The target is a HicB family antitoxin from a type II toxin-antitoxin system of Micrococcaceae. Its site spans a group of strands, an acidic helical face and the neighbouring loops, and the binder is an antibody Fv.

Target sequence: MRRYLELTVVANVQVVNEDGAWAVFMPGQPFAAEATELGEALADFVDALRDYAEDWEDHLHAAPNHRENWALVQLIDLCTDQQLAAWLTGSVA

Starting design: VH: QVQLKESGPGLVAPSQSLSITCTVSGFSLTSYFMNWVRQPPGKGLEWLGMILEFGYAQYNSALKSRLSISKDNSKSQVFLKMNSLHTDDTARYYCAREYRPKSFYWGQGTTLTVSS VL: DIQMTQSPASLSASVGETVTITCRASGNVGGYLAWYQQKQGKSPQLLVYYAVILVDGVPSRFSGSGSGTQYSLKINSLQPEDFGSYYCQHLLNPPRTFGGGTKLEIK

Co-folded model of the target and the binder:
Amino acid sequence: MRRYLELTVVANVQVVNEDGAWAVFMPGQPFAAEATELGEALADFVDALRDYAEDWEDHLHAAPNHRENWALVQLIDLCTDQQLAAWLTGSVA
Amino acid sequence: QVQLKESGPGLVAPSQSLSITCTVSGFSLTSYFMNWVRQPPGKGLEWLGMILEFGYAQYNSALKSRLSISKDNSKSQVFLKMNSLHTDDTARYYCAREYRPKSFYWGQGTTLTVSS
Amino acid sequence: DIQMTQSPASLSASVGETVTITCRASGNVGGYLAWYQQKQGKSPQLLVYYAVILVDGVPSRFSGSGSGTQYSLKINSLQPEDFGSYYCQHLLNPPRTFGGGTKLEIK
Repeated sequence: MRRYLELTVVANVQVVNEDGAWAVFMPGQPFAAEATELGEALADFVDALRDYAEDWEDHLHAAPNHRENWALVQLIDLCTDQQLAAWLTGSVA
Repeated sequence: QVQLKESGPGLVAPSQSLSITCTVSGFSLTSYFMNWVRQPPGKGLEWLGMILEFGYAQYNSALKSRLSISKDNSKSQVFLKMNSLHTDDTARYYCAREYRPKSFYWGQGTTLTVSS
Repeated sequence: DIQMTQSPASLSASVGETVTITCRASGNVGGYLAWYQQKQGKSPQLLVYYAVILVDGVPSRFSGSGSGTQYSLKINSLQPEDFGSYYCQHLLNPPRTFGGGTKLEIK
């Protein structure tokens, strides 16, 4: 399940470094994070994903639009933080 | 207790520049995005721009050439600068804390009047 | 950029009535939508986030619904404290654009 979701849920992530800080965005999704180190920015991004997955489990799994995020939420739940960070950077191939 | 307080010059002449400061307390600017919004008298809300935890900023495309957003995390301050003011820039200016993709938490706002 | 079209721009209603305010987005905002109430002279206050989640402490007579490009705020059994202005806002991607607002006045 996890490896299938990693290959089919594309993390289309944009990374920007400006003035010694790293910003991470997911175009088409509302998630973003910034930190002085890339690893910290990715960790904060993963925290944002996990907060959404918790809200999804509690309230949103049947809601219109949010229901369509079930594959993303399943991936988040099946991954360690390190595996999610690798997925965000495209390192899982 | 979370607080956001905007402060600015109140009255500015056309063609000059605006500088408004948002001073926050009760949270760290390194943990949240900050946004600027304005509201002309009797009119709706207009998003101006945002700044991420460490300085990356994004702007309303119609105003981008005149706007600059910056911050000093150690002073708990966020700054809005706007050049080439005209009377249409008269509004109440708000800073707002953004928590993830959920919503804004608003300051009380400060009024700017652009008049000769 | 995604534009938010809010309707109606103004609305007169009596205490006890049920009203519905709508927002249409120029593109799919994926349910990342908030509703705010603004009393005259005050800052906006959050009512609903994720299009459908009511903030703790907001009366249950308020509800949010919708998906894709169409969203609504419903207020059942209006109370005197509900009169004021209402705004929707999407939070998908910047810009975080707002609807034009709805002024809800007592009839």

Binder residues are marked VH or VL, and unmarked residues belong to the target. Numbering is sequential along each chain and follows no antibody scheme. Every structure and binding effect here is a computed estimate, presumably reasonable but not measured.

## Step 1: VH K102R and VL G30N

VH K102R with VL G30N likely leaves complex formation about as it is in the starting design, which remains the current lead. In CDR-H3, arginine keeps lysine's positive charge and its salt bridge to D55. In CDR-L1, glycine only grazes N65 and H66, and asparagine adds just a faint contact with G28.

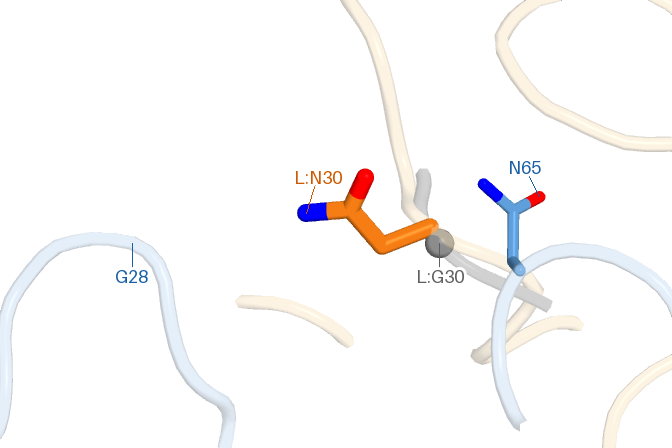
VL G30N near G28 and N65, with the old side chain in gray, the new one in orange and target residues in blue. Only one of the repeated predictions is pictured each time, with dashes for its possible hydrogen bonds; the discussion ignores those that don't recur across predictions.

## Step 2: VH F33M

Relative to the current lead, VH F33M is predicted to make a far poorer binder. The CDR-H1 phenylalanine rests on A32, while the methionine variant has no reliable placement. A rigid ring may provide support that a flexible hydrophobic chain cannot.

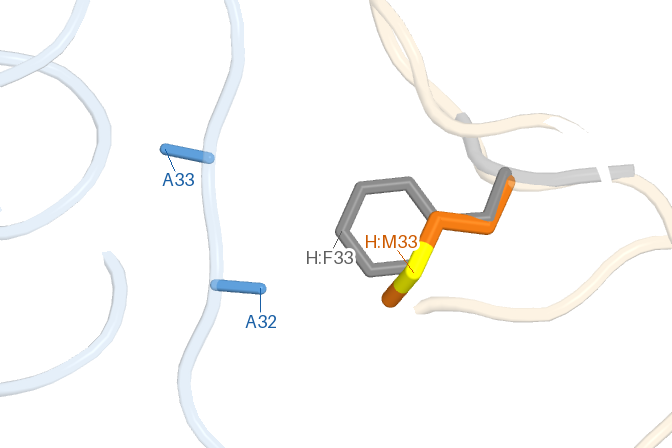
VH F33M near A32 and A33, overlaid on the lead's pose.

## Step 3: VH R100I and VL G30D

Against the current lead, VH R100I with VL G30D likely loses heavily on binding. In CDR-H3, VH R100 lies against A48 and forms a salt bridge with D51, whereas VL G30 is peripheral. The variant cannot be docked confidently. Removing a positive charge and adding a negative one plausibly suits this acidic site badly, but neither mutation is isolated.

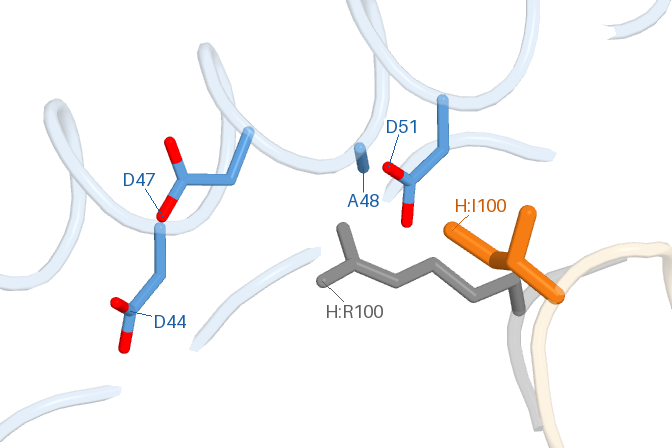
VH R100I among D44, D47, A48 and D51, overlaid on the lead's pose.

## Step 4: VH G55N and VL I53V

For VH G55N with VL I53V, the computed effect on binding is favorable, and both are carried forward. In CDR-H2, asparagine retains glycine's backbone hydrogen bond to E34. In CDR-L2, isoleucine touches H59 and L60, while the shorter valine touches only H59 in this model. These contacts do not explain the gain.

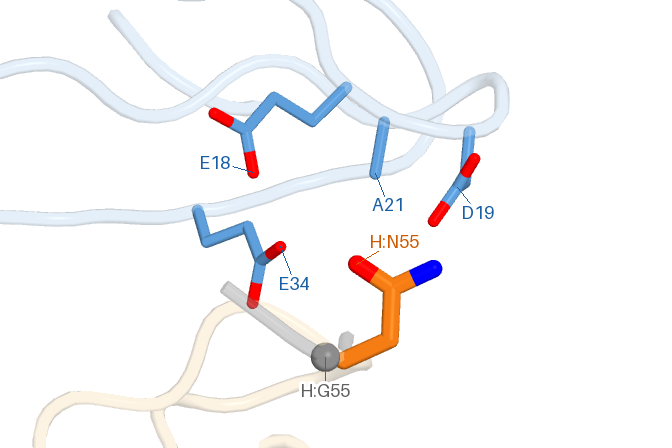
VH G55N near E18, D19, A21 and E34.

## Step 5: VH F54Y and VL Y32F

Swapped into the current lead, VH F54Y and VL Y32F are expected to leave binding much the same, and are not kept. Either ring at VH 54 in CDR-H2 covers E34, A35 and T36, with a backbone hydrogen bond to E34. In CDR-L1, VL F32 still meets P30, Y52 and H66 but loses the hydrogen bonds to Q29 and N69, suggesting that the ring matters more than the hydroxyl.

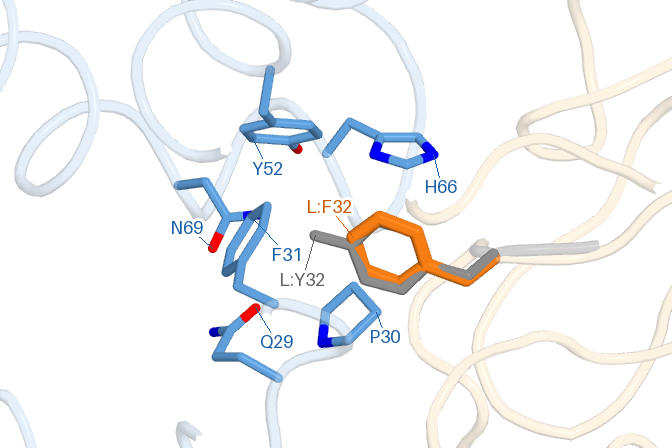
VL Y32F among Q29, P30, F31, Y52, H66 and N69.

## Step 6: VH F33L and VH F54T

Given VH F33L and VH F54T, the Fv will likely bind far worse. The pair removes one ring from A32 and another from E34, A35 and T36, and no dependable complex emerges. Step 2 suggests that losing VH F33 could be enough, so threonine's share is unknown.

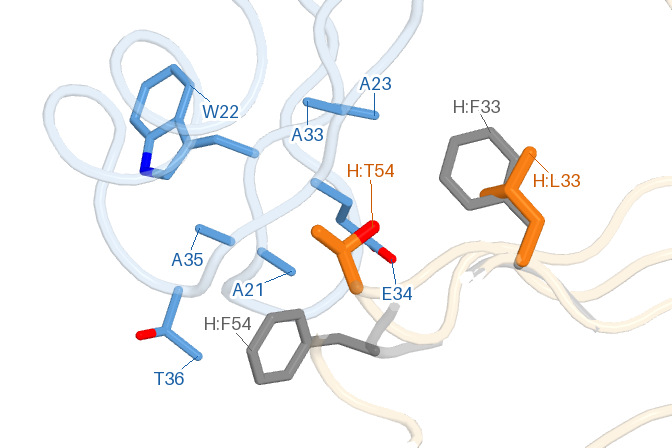
VH F54T and VH F33L near A21 to A23 and A33 to T36, overlaid on the lead's pose.

## Step 7: VH F54W and VL V53N

VH F54W with VL V53N likely disfavors complex formation strongly, and the variant's position on the target is uncertain. Tryptophan may be too bulky for phenylalanine's place along E34 to T36, or polar asparagine may replace valine poorly against H59.

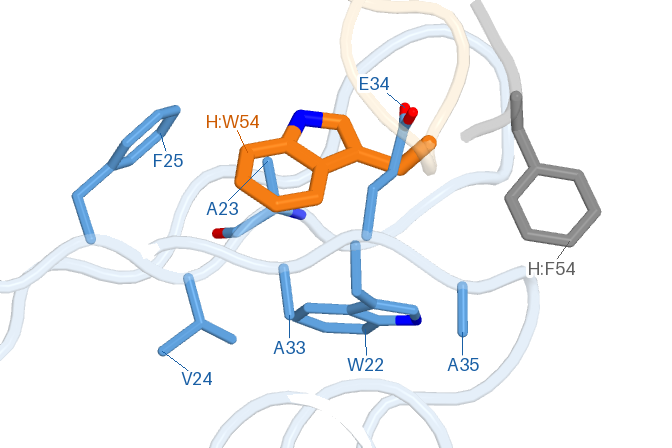
VH F54W near W22 to F25 and A33 to A35, overlaid on the lead's pose.

## Step 8: VL Y49D and VL Y50N

Compared with the current lead, VL Y49D with VL Y50N gives a much poorer predicted binder. Framework VL Y49 only brushes H59, but VL Y50 in CDR-L2 nestles among Y52, D55, L60 and H66, hydrogen bonding to D55 and, through its backbone, to H66. No trustworthy pose remains. Lost aromatic packing and a new acid near D55 are both plausible causes.

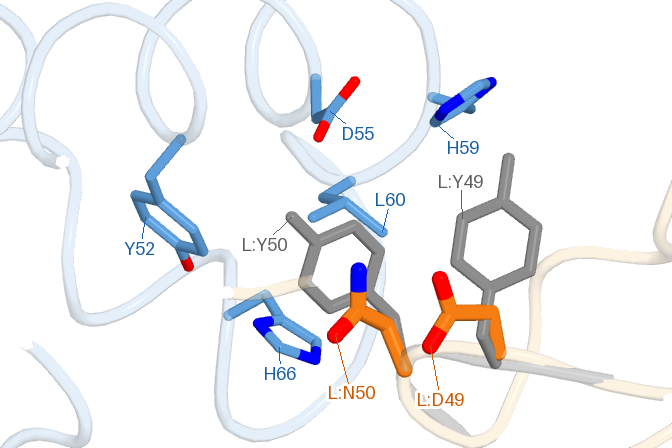
VL Y50N and VL Y49D near Y52, D55, H59, L60 and H66, overlaid on the lead's pose.

## Step 9: VH F54R

VH F54R likely wins on binding against the current lead, and is kept. Arginine preserves the contacts with E34, A35 and T36 and the backbone hydrogen bond to E34, and also reaches A21. Its long chain probably stands in for the ring while its charge suits the acidic surroundings.

Elsewhere, VH R100 gains a hydrogen bond to the D44 backbone, VL Y32 settles against Q29, and VL Y49 replaces VL Y50 in hydrogen bonding to D55. Hydrogen bonds from the VH E53 backbone to E34 and from VH Y99 to D51 disappear.

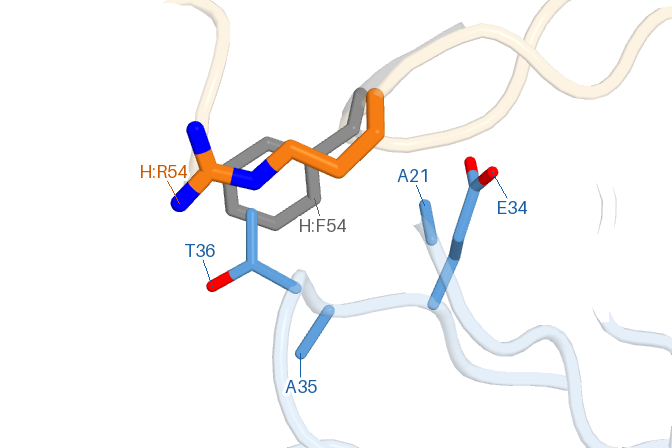
VH F54R with A21, E34, A35 and T36.

## Step 10: VH L52H

For VH L52H, the predicted effect on binding is strongly unfavorable. The CDR-H2 leucine sits against F25 and E34, and the histidine variant finds no convincing fit. A polar, rigid ring probably matches the hydrophobic F25 surface poorly.

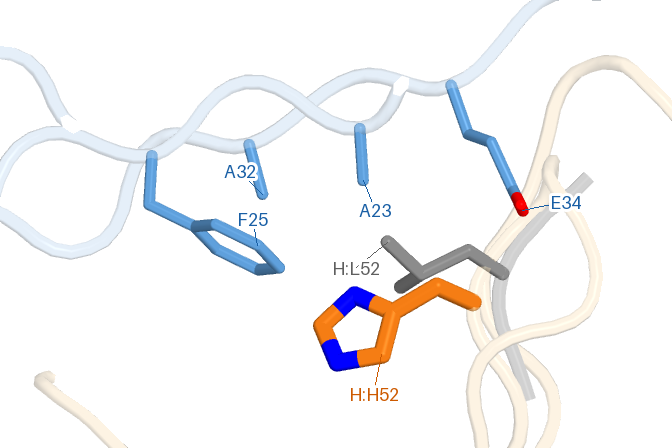
VH L52H near A23, F25, A32 and E34, overlaid on the lead's pose.

## Step 11: VH Y56R

Introduced into the current lead, VH Y56R hardly alters modelled binding and is not adopted. The CDR-H2 tyrosine spreads over V16, E18, A23 and F25. Arginine retains only F25 from that packing, keeps the backbone hydrogen bond to E34 and adds a salt bridge with E18. The new charge pair may offset the lost packing, although other contacts also shift, including loss of the salt bridge between VH R100 and D44.

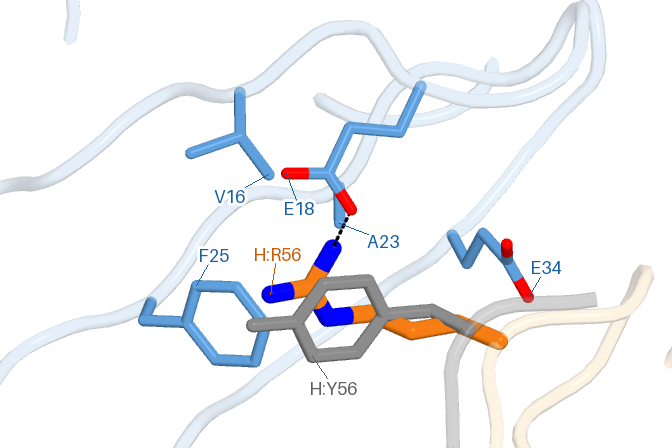
VH Y56R with V16, E18, A23, F25 and E34.

## Step 12: VL L91D

With VL L91D, the Fv will likely bind about as well, so the lead stands. Leucine and aspartate both merely skim P30 from CDR-L3, which may explain the tolerance. Hydrogen bonds to the target backbone from VH N55, VH R100 and VL N93 vanish without evident cost.

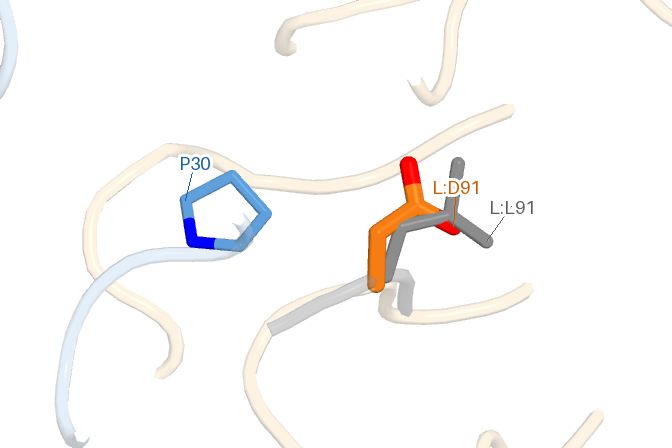
VL L91D beside P30.

## Step 13: VH Y99R and VL Y50L

VH Y99R with VL Y50L likely disfavors complex formation. In CDR-H3, VH Y99 scarcely reaches D47, and arginine finds no stable partner. VL L50 keeps tyrosine's contacts with D55, L60 and H66 but loses Y52. Nearby, VL Y49 lets go of D55 and VL Y32 stops packing against Q29, while VL Y71 gains a hydrogen bond to N65. Thinner VL packing is a plausible cause, though either mutation may contribute.

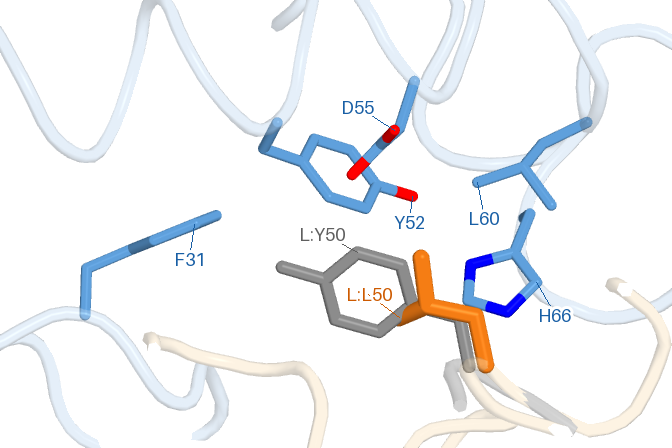
VL Y50L among F31, Y52, D55, L60 and H66.

## Step 14: VH E53Q and VH P101L

Relative to the current lead, VH E53Q with VH P101L is predicted to make a better binder, and both are kept. The CDR-H2 glutamate lies close to the like charges of E34 and D44. Neutral glutamine keeps the hydrogen bond to the E34 backbone, adds one to D44 and restores the bond from its own backbone to E34. In CDR-H3, leucine rests on P30 as proline does. VL Y49 loses contact with D55, and VL L92 with G28. Relief of repulsion is an appealing explanation, but the two mutations are not separated.

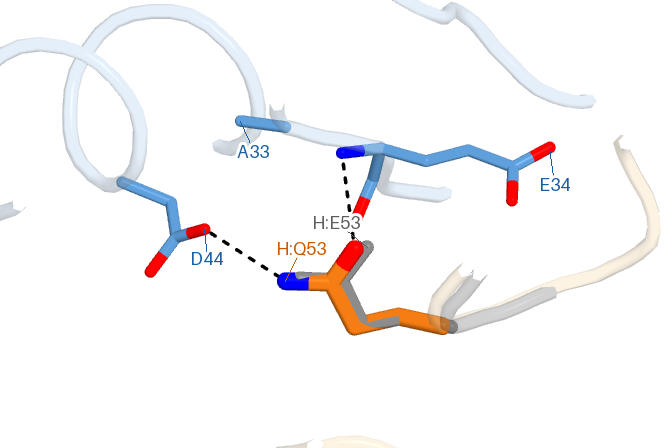
VH E53Q with A33, E34 and D44.

## Step 15: VL G30A

Against the current lead, VL G30A likely ties on binding and is left out. Like glycine, alanine makes only glancing contact with N65 and H66, so its methyl group probably has little to do. VL Y49 regains its hydrogen bond to D55 without apparent benefit.

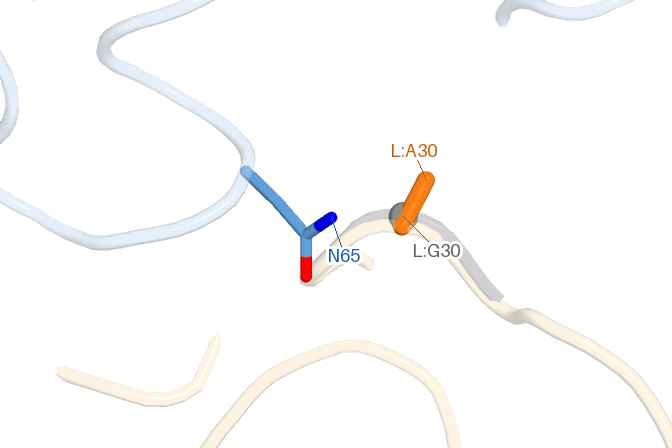
VL G30A beside N65.

## Step 16: VH R54V and VL V53Y

For VH R54V with VL V53Y, the computed effect on binding is very unfavorable, and no well-defined complex results. Valine lacks arginine's charge and reach across A21 and E34 to T36, while tyrosine may crowd H59 and L60, both touched by VL V53 in the current lead. Either mutation could be responsible.

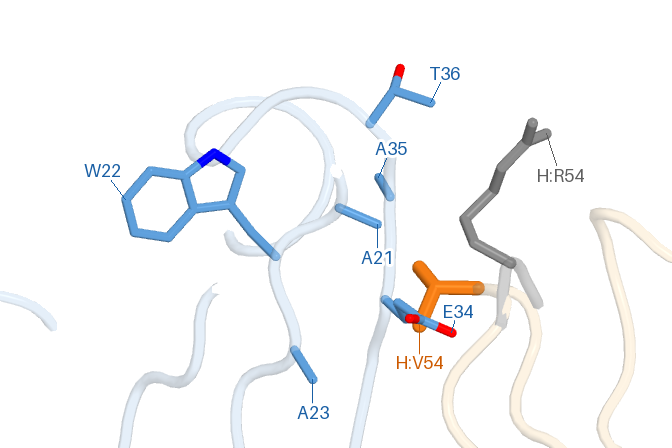
VH R54V near A21 to A23 and E34 to T36, overlaid on the lead's pose.

## The design and its interface

The best design overall comes from step 14 and is predicted to bind far better than the start. It carries VH E53Q, VH F54R, VH G55N, VH P101L and VL I53V.

Final design: VH: QVQLKESGPGLVAPSQSLSITCTVSGFSLTSYFMNWVRQPPGKGLEWLGMILQRNYAQYNSALKSRLSISKDNSKSQVFLKMNSLHTDDTARYYCAREYRLKSFYWGQGTTLTVSS VL: DIQMTQSPASLSASVGETVTITCRASGNVGGYLAWYQQKQGKSPQLLVYYAVVLVDGVPSRFSGSGSGTQYSLKINSLQPEDFGSYYCQHLLNPPRTFGGGTKLEIK

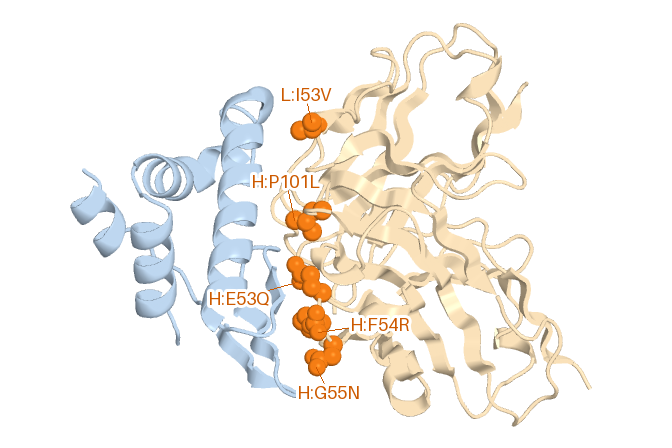
The final complex, with the target in pale blue, the binder in pale orange and side chains that differ from the start as orange spheres.

On the strands, the predictions favor a CDR-H2 whose backbone hydrogen bonds to E34. They prefer hydrophobic leucine at VH 52 against F25, long, positive arginine at VH 54, and the nearby VH F33 ring on A32. Neutral amides at VH 53 and VH 55 look suitable, though each arrives with a second mutation. VH 56 accepts tyrosine or arginine.

On the helices and loops, the favored design sets basic VH R100 and VH K102 against D44, D47, D51 and D55, with VH L101 on P30. It places aromatic rings at VL 32 and VL 50 around Y52 and H66, and a small hydrophobic residue at VL 53 beside H59. Peripheral VL 30 and VL 91 offer some freedom.

The predictions argue against methionine at VH 33 and histidine at VH 52. More tentatively, from paired mutations, they discourage losing VH R100 or the VL Y50 ring, putting polar or bulky residues at VL 53, and placing acids next to the target's carboxylates.